Student: The target is a DUF1937 family protein from Rhodospirillales.

Target sequence: MGRRRACPRGCHAGERRQGTCAREGTVSGTTFWYLASPYSRYPGGIEEAFRLALRETGRLVSAGVPVFSPIAHTHPVAVECGLDPYSHDIWIPVDEPIMRAASGLIMLRAESWEQSYGMRLELEAFTAAGKPVVWMDVGTVPAELRRAP

Starting minibinder: DPALKELLRELGMTDEDVVESMVEIYRDFKARGRSLKEFVQIVLMVLNGGNPSDSDVERYTKIFWERLN

A model of the two together, with the target as the first chain:
């Protein structure tokens, strides 16, 4: 018994989401931040960079900030599955759509952030998209992130 | 180019890998037709670790324009 009788209307026409954004890109009610943090140049190595990203992502989540950390996502997948954590061919396709969906960028001023090539590329991408950039010190949630999305 | 690297160093970028990556970003901006003002904004963000004022961006855009053209 199929629970299915194909919708007589073009599949879910009556349940279609309405009110997507008026333009391509960001939907105002679904905003989240993209957390940029140092990785390859971080003192103590990429495992410590990963742990920093976890802690600061957790700090933001605990403060009610919707946030995505590419390092918190990619590092454990790379380690568990034996994928090169530095490979542009692997991770750019994963990260780029997420950057496009994010409403803004958080720049974490952790040790070595100035030498991070990845963080400069993220700055370039978000400023090119006209999206806000917020600066964060380790251990401190910026006040402007607590505003309603 | 040598003029851009010299200016970035004069402004305080002391790590040569950072300088070289900023030159690559500049070349990409030129290739894509993006403005010098947009590039200068990124330079100031990297130098200062914060969002630059509109007046600083305007002032340094003139400095970069004169040095590079």
């Amino acid at each position: 018994m199929g629970r299915r009788r194909a919708c007589p209307r073009g599949c879910h026409a009556g349940e279609r989401r309405q009110g997507t954004c008026a333009r391509e890109g960001t939907v105002s009610g679904t905003t989240f931040w993209y957390l940029a943090s140092p990785y390859s140049r971080y003192p103590g190595g990429i495992e410590e960079a990963f742990r920093l990203a976890l802690r600061e992502t957790g700090r933001l989540v605990s403060a009610g900030v919707p946030v995505f950390s590419p390092i918190a996502h990619t590092h454990p997948v790379a380690v568990e599955c034996g994928l090169d954590p530095y490979s542009h061919d692997i991770w750019i396709p994963v990260d780029e759509p997420i950057m496009r969906a994010a409403s803004g960028l958080i720049m974490l001023r952790a040790e070595s952030w100035e030498q991070s090539y990845g963080m400069r590329l993220e700055l370039e991408a978000f400023t090119a998209a006209g999206k806000p950039v917020v600066w964060m010190d380790v251990g401190t949630v910026p006040a402007e992130l607590r505003r309603a999305p | 180019d040598p003029a851009l690297k010299e200016l970035l160093r004069e402004l305080g970028m002391t790590d040569e890998d950072v300088v070289e990556s900023m030159v690559e970003i500049y070349r990409d901006f030129k290739a894509r037709g993006r403005s010098l003002k947009e590039f200068v904004q990124i330079v100031l963000m990297v130098l200062n670790g914060g969002n630059p004022s509109d007046s600083d961006v305007e002032r340094y855009t003139k400095i970069f324009w004169e040095r590079l053209n």

Tutor: All the structures and binding outcomes we discuss are computed predictions, not laboratory measurements.

Student: The first trial is F29L. The binder's F29, in helix 2, rests against the target's E124. What does leucine do there?

Tutor: It is predicted to improve binding, so F29L enters the baseline. L29 still meets E124, but its neighbors adjust. The binder's R32 takes over from R34 in a salt bridge to E124, R34 hydrogen-bonds to the backbone of target A128, and binder I25 settles against target R120, although binder M45 loses target T127. The smaller side chain may let the helices fit together better.

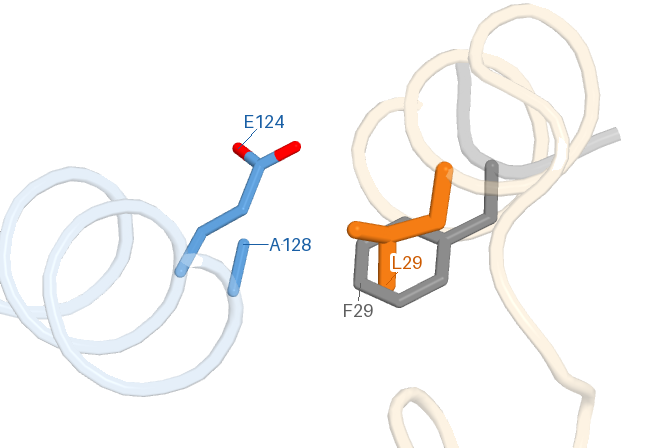
F29L beside target E124 and A128, with the old side chain gray, the new one orange and the target's residues blue. The close-ups each come from a single predicted structure, whose polar contacts are dashed; a bond that most other predictions lack is treated as absent in the text.

Student: What about I42Q? This helix 3 isoleucine lies against the target's E124 and T127.

Tutor: The calculation strongly disfavors it. Q42 keeps E124 and hydrogen-bonds to T127, but the binder's I25, L29 and R34 all lose packing against the target. A polar amide is probably a poor substitute for a hydrophobic branch that supports the surrounding fit.

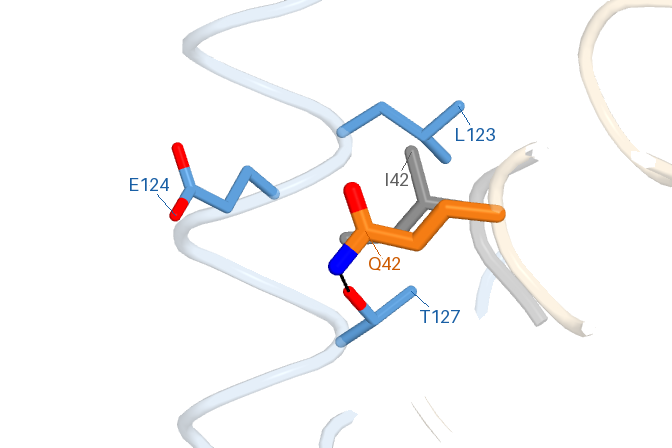
I42Q with target L123, E124 and T127.

Student: In helix 2, the binder's E24 only grazes the target's Y117. How does E24V fare?

Tutor: It is inferior by the score. Valine grazes Y117 too, so the contacts offer little explanation. It does lack glutamate's ability to accept a hydrogen bond, which may matter beside a tyrosine.

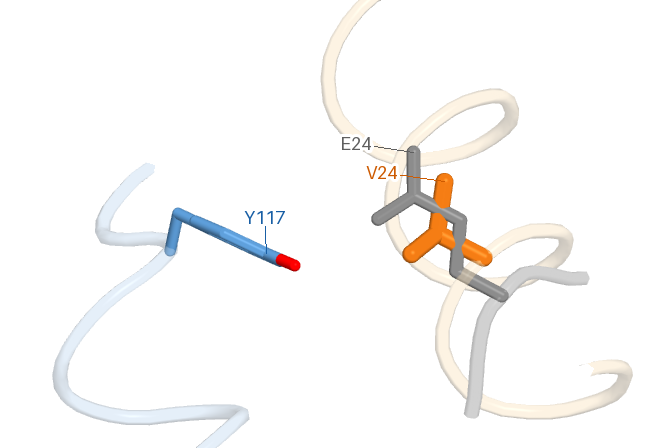
E24V next to target Y117.

Student: And E24A, putting a smaller residue in place of that same light touch on Y117?

Tutor: That is also expected to hurt. Alanine makes no lasting contact with the target. Since it suits helices well, helix stability is an unlikely explanation for both results; the shared loss of a long, charged side chain is more plausible. E24 stays.

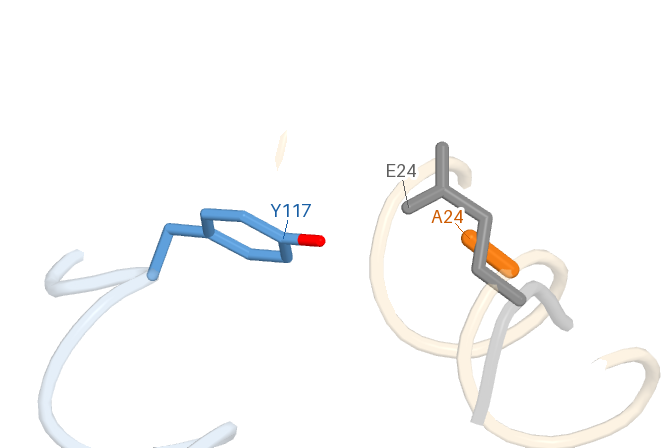
E24A next to target Y117.

Student: The binder's D28, in helix 2, touches the target's E124, placing two negative charges close together. What happens with D28E?

Tutor: The variant is less likely to bind, by the model. E28 has no consistent target contact. The binder's Q41 gains target T127, while R34 loses its packing on target A128. The shorter aspartate may fit this spot well enough to offset the repulsion.

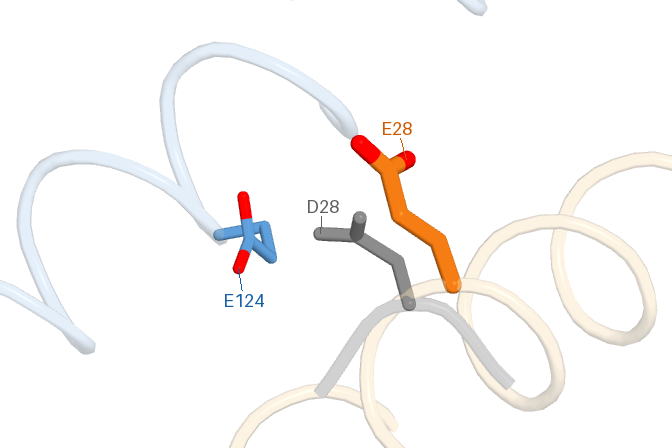
D28E near target E124.

Student: Next is R32Q. The binder's R32, in helix 2, forms the salt bridge with target E124.

Tutor: This replacement is predicted to impair binding. Glutamine only brushes E124. It is polar but neutral, so the likely cost is the missing charge pair.

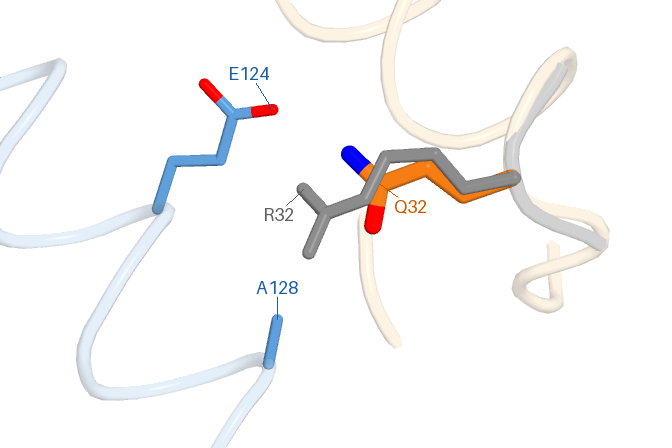
R32Q with target E124 and A128.

Student: How about R32Y, exchanging that salt bridge partner for an aromatic ring?

Tutor: The calculation disfavors it as well. Y32 finds no stable contact, and the binder's L29 comes away from target E124. Both neutral replacements fall short, which suggests that positive charge is what matters here. The baseline keeps R32.

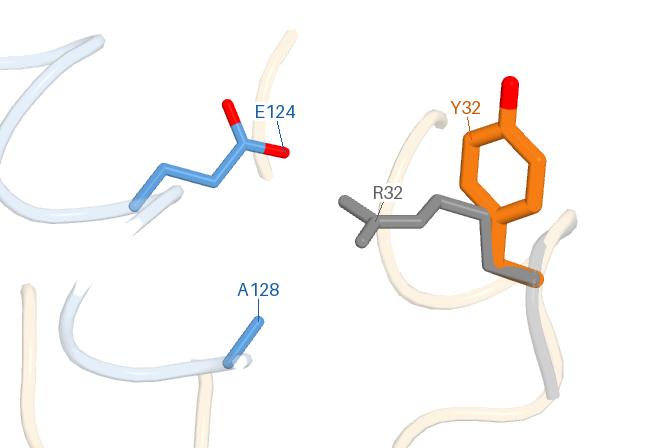
R32Y with target E124 and A128.

Student: The binder's D15 sits in a loop and just skims the target's Q115. What does D15E give?

Tutor: A design far less likely to bind, by the model, which cannot place it on the target with confidence. The faint original contact doesn't explain that. Aspartate just before a helix often caps it, a job glutamate does less well, but this is only a possibility.

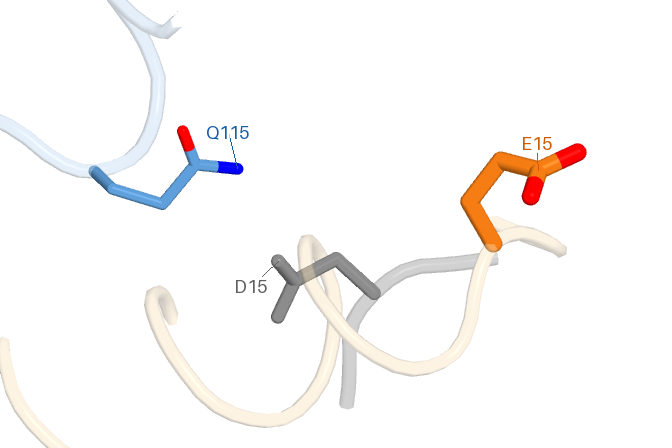
D15E near target Q115.

Student: In helix 2, the binder's S21 lies against target Y117 and hydrogen-bonds to target R120. What about S21R?

Tutor: It is expected to hurt badly. R21 contacts both residues, but the hydrogen bond is gone and its positive charge sits close to that of R120. Repulsion and crowding probably both count against it where a small hydroxyl group had fitted.

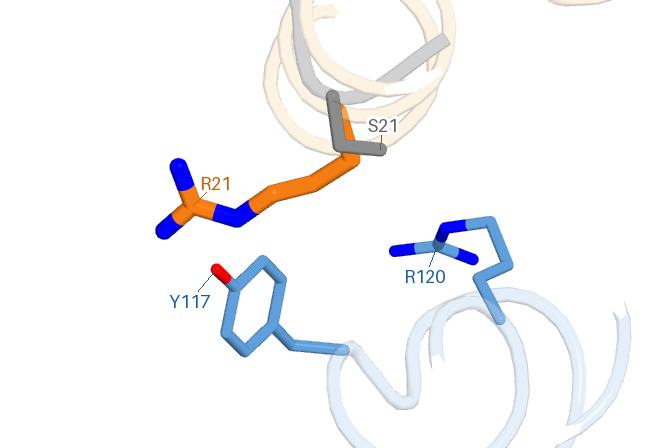
S21R with target Y117 and R120.

Student: The binder's I25, also in helix 2, nestles against the target's R120 and E124. How does I25F compare?

Tutor: It is about level by the score, so the baseline retains isoleucine. The ring keeps both contacts and reaches target Y117 and L121. Elsewhere, binder D15 gains a hydrogen bond to target Q115, binder V18 trades target R120 for E114, and binder R34 trades its hydrogen bond to A128 for a salt bridge with E124. There seems to be room for a larger hydrophobic group, with gains and losses roughly canceling.

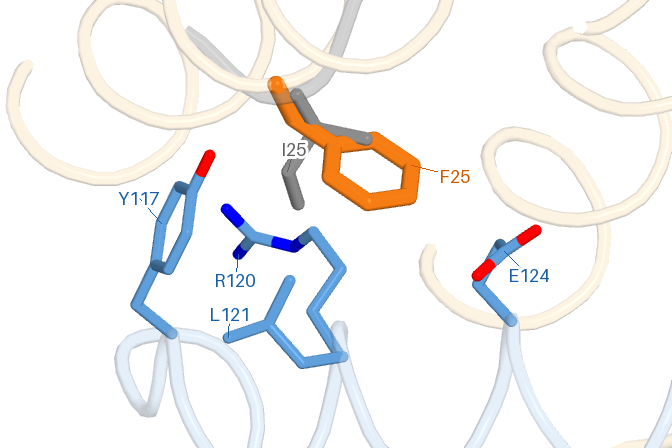
I25F with target Y117, R120, L121 and E124, the old binder laid onto the new pose.

Student: Then comes E38I in helix 3, where the binder's glutamate makes only glancing contact with target T127 and A128.

Tutor: The calculation favors it, and the baseline becomes F29L/E38I. I38 sits firmly against both residues, and the binder's Q41 also meets T127. The methyl groups of threonine and alanine offer a small nonpolar patch, which probably suits isoleucine better than a carboxylate. In this baseline, the binder's E24 is also modelled hydrogen-bonding to target Y117.

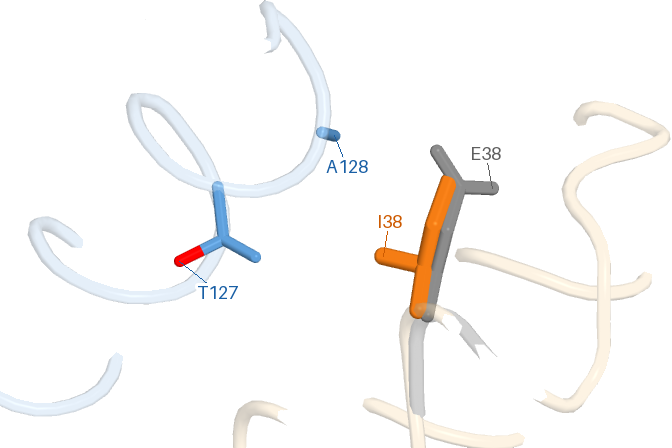
E38I with target T127 and A128.

Student: The binder's M22, in helix 2, leans on the target's R120. What is the outcome of M22K?

Tutor: It is predicted to impair binding severely. Lysine brings a positive charge close to R120, and the binder's S21 and E24 lose their contacts with target Y117. Methionine can lie along the arginine's side chain without repelling it, whereas lysine probably unsettles this stretch of helix.

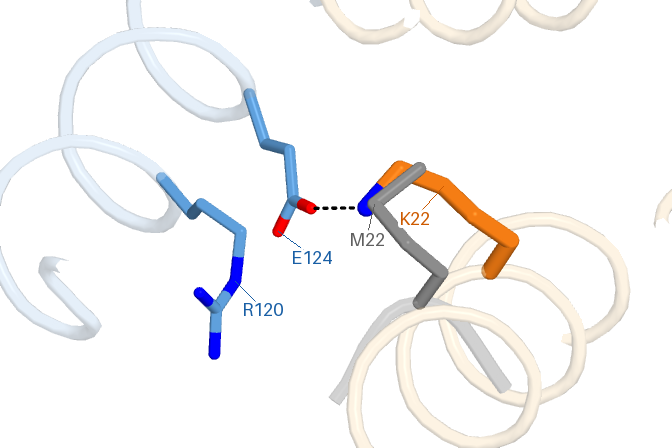
M22K with target R120 and E124.

Student: Back at the binder's D28, still close to the like charge of target E124, what does D28L do?

Tutor: The result is far inferior by the score. Leucine removes the repulsion and contacts E124, and binder V18 gains target Q115. However, E24 loses its hydrogen bond to target Y117, and I38 loses target T127. Both replacements at 28 are larger than aspartate, so size may be the problem, though the contacts don't settle it.

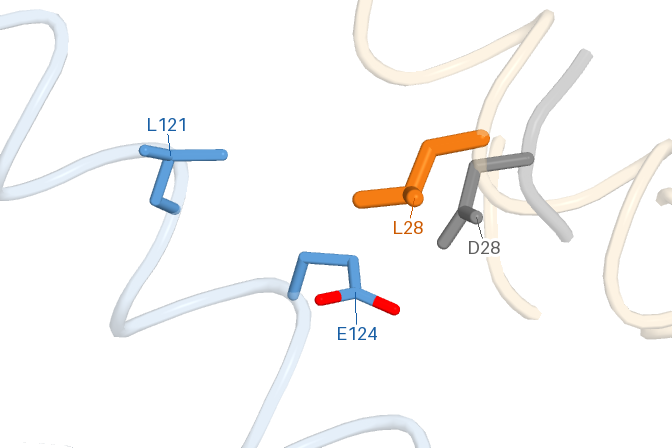
D28L with target L121 and E124.

Student: What about I42V? It shortens the binder's isoleucine that rests on target E124 and T127.

Tutor: It is expected to hurt. V42 keeps both contacts and adds target L123, while binder I25 reaches target L121. Yet the E24 hydrogen bond to Y117 and the I38 contact with T127 disappear. Valine costs less than glutamine did, suggesting that this position needs hydrophobic character most, and isoleucine's full size as well.

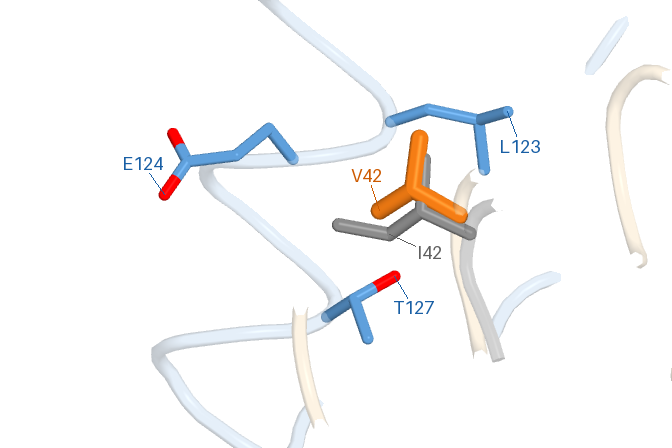
I42V with target L123, E124 and T127.

Student: The binder's M45, in helix 3, is tucked against the target's L123, V133 and W135. How does M45Y fare?

Tutor: The calculation disfavors it heavily. Tyrosine keeps L123 and W135 and picks up T127, but loses V133. Flexible methionine can probably follow the shape of this hydrophobic patch in a way that a rigid ring with a polar tip cannot.

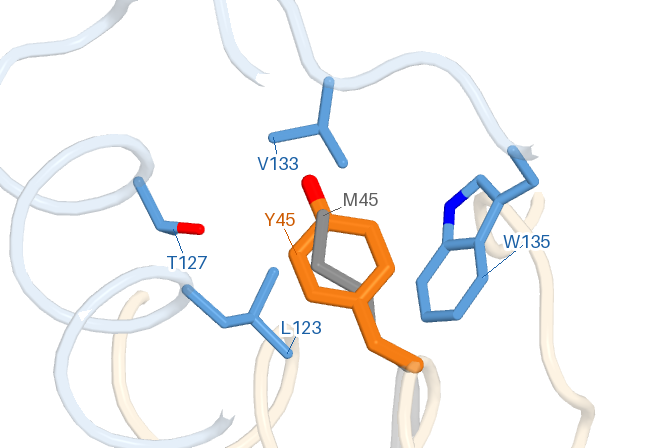
M45Y with target L123, T127, V133 and W135.

Student: Now I25R, replacing the binder's isoleucine that lies across target R120 and E124.

Tutor: This design is much less likely to bind, by the model. R25 forms a salt bridge with E124 and touches target L121, but gives up the packing on R120. Binder V18 gains target Q115, while I38 loses T127 and M45 loses V133. Since phenylalanine was tolerated, charge is a likelier problem than bulk: the new salt bridge apparently cannot make up for lost hydrophobic packing.

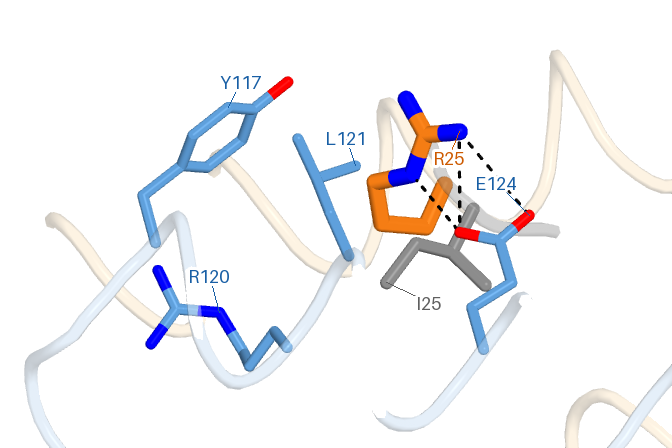
I25R with target Y117, R120, L121 and E124.

Student: The binder's L29 rests on target E124. What does L29F do now that I38 is present?

Tutor: Restoring phenylalanine is predicted to impair binding, so leucine stays. F29 still touches E124, and binder R34 regains its salt bridge there, but I25 loses target R120 and E24 loses its hydrogen bond to Y117. This agrees with the first trial: leucine seems to act by letting its neighbors on helix 2 reach the target.

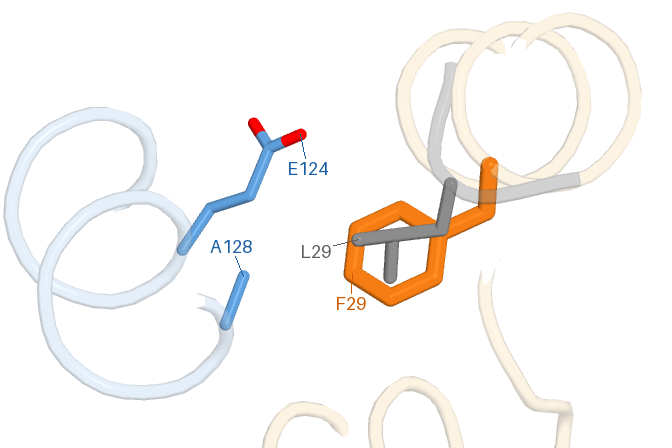
L29F with target E124 and A128.

Student: In helix 3, the binder's Q41 sits against target T127. What about Q41W?

Tutor: It is expected to hurt greatly, and no reliable bound arrangement emerges. Tryptophan may be too bulky for this spot, but without a trustworthy structure that remains a guess.

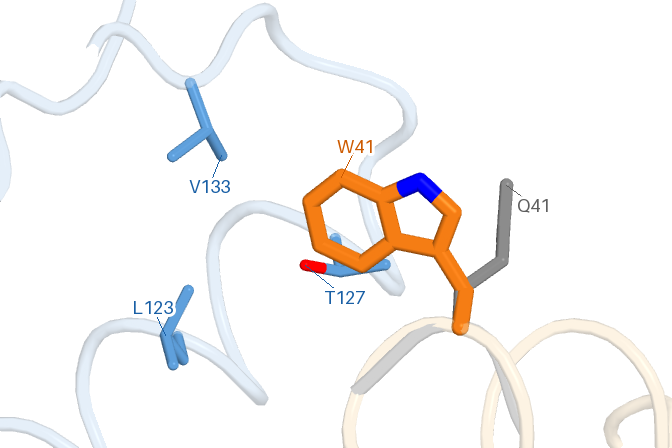
Q41W with target L123, T127 and V133, the variant laid onto the earlier design's pose.

Student: The binder's G50, in a loop, lightly touches target R109 and W135. What happens with G50E?

Tutor: The calculation shows no clear preference, and glycine stays. E50 touches the same residues just as lightly, with no salt bridge to R109. Its side chain probably remains mostly in solvent, where the charge adds little.

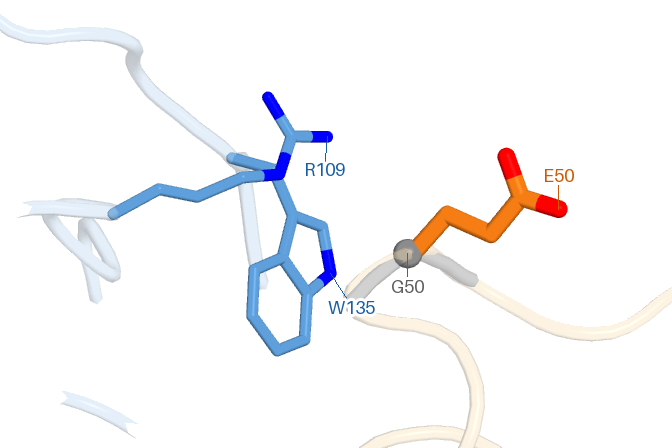
G50E with target R109 and W135.

Student: Which design is best overall?

Tutor: The one carrying F29L/E38I. It is far superior to the starting design by the score, and its interface is predicted with confidence.

Final minibinder: DPALKELLRELGMTDEDVVESMVEIYRDLKARGRSLKIFVQIVLMVLNGGNPSDSDVERYTKIFWERLN

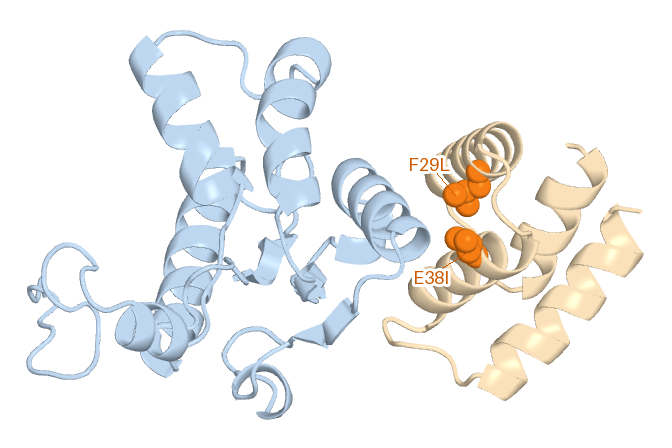
The whole final complex, with the target pale blue, the binder pale orange and the side chains that differ from the start as orange spheres.

Student: So what does this target want from a binder?

Tutor: The predictions favor hydrophobic side chains of the right size on binder helices 2 and 3, laid against the target's helix from R120 to A128. That means methionine at 22 against R120, isoleucine or phenylalanine at 25, leucine at 29 and isoleucine at 42 around E124, and isoleucine at 38 over T127 and A128. A flexible methionine at 45 covers the target's L123, V133 and W135.

Around these, the model prefers particular polar partners: a small serine at 21 for target R120, glutamate at 24 for Y117, and a positive arginine at 32 for E124. The final design also pairs binder D17 with target R41, sets V18 and V46 against R120, and hydrogen-bonds G49 to R109 and N51 to V133 and W135, though no trial tests those binder positions.

The predictions argue against positive charge near the target's R120, at binder positions 21, 22 and 25, against a polar or smaller residue at 42, and against aromatic rings at 29, 32, 41 and 45. They also favor leaving the aspartates at 15 and 28 in place, even though one hardly reaches the target and the other sits beside a like charge.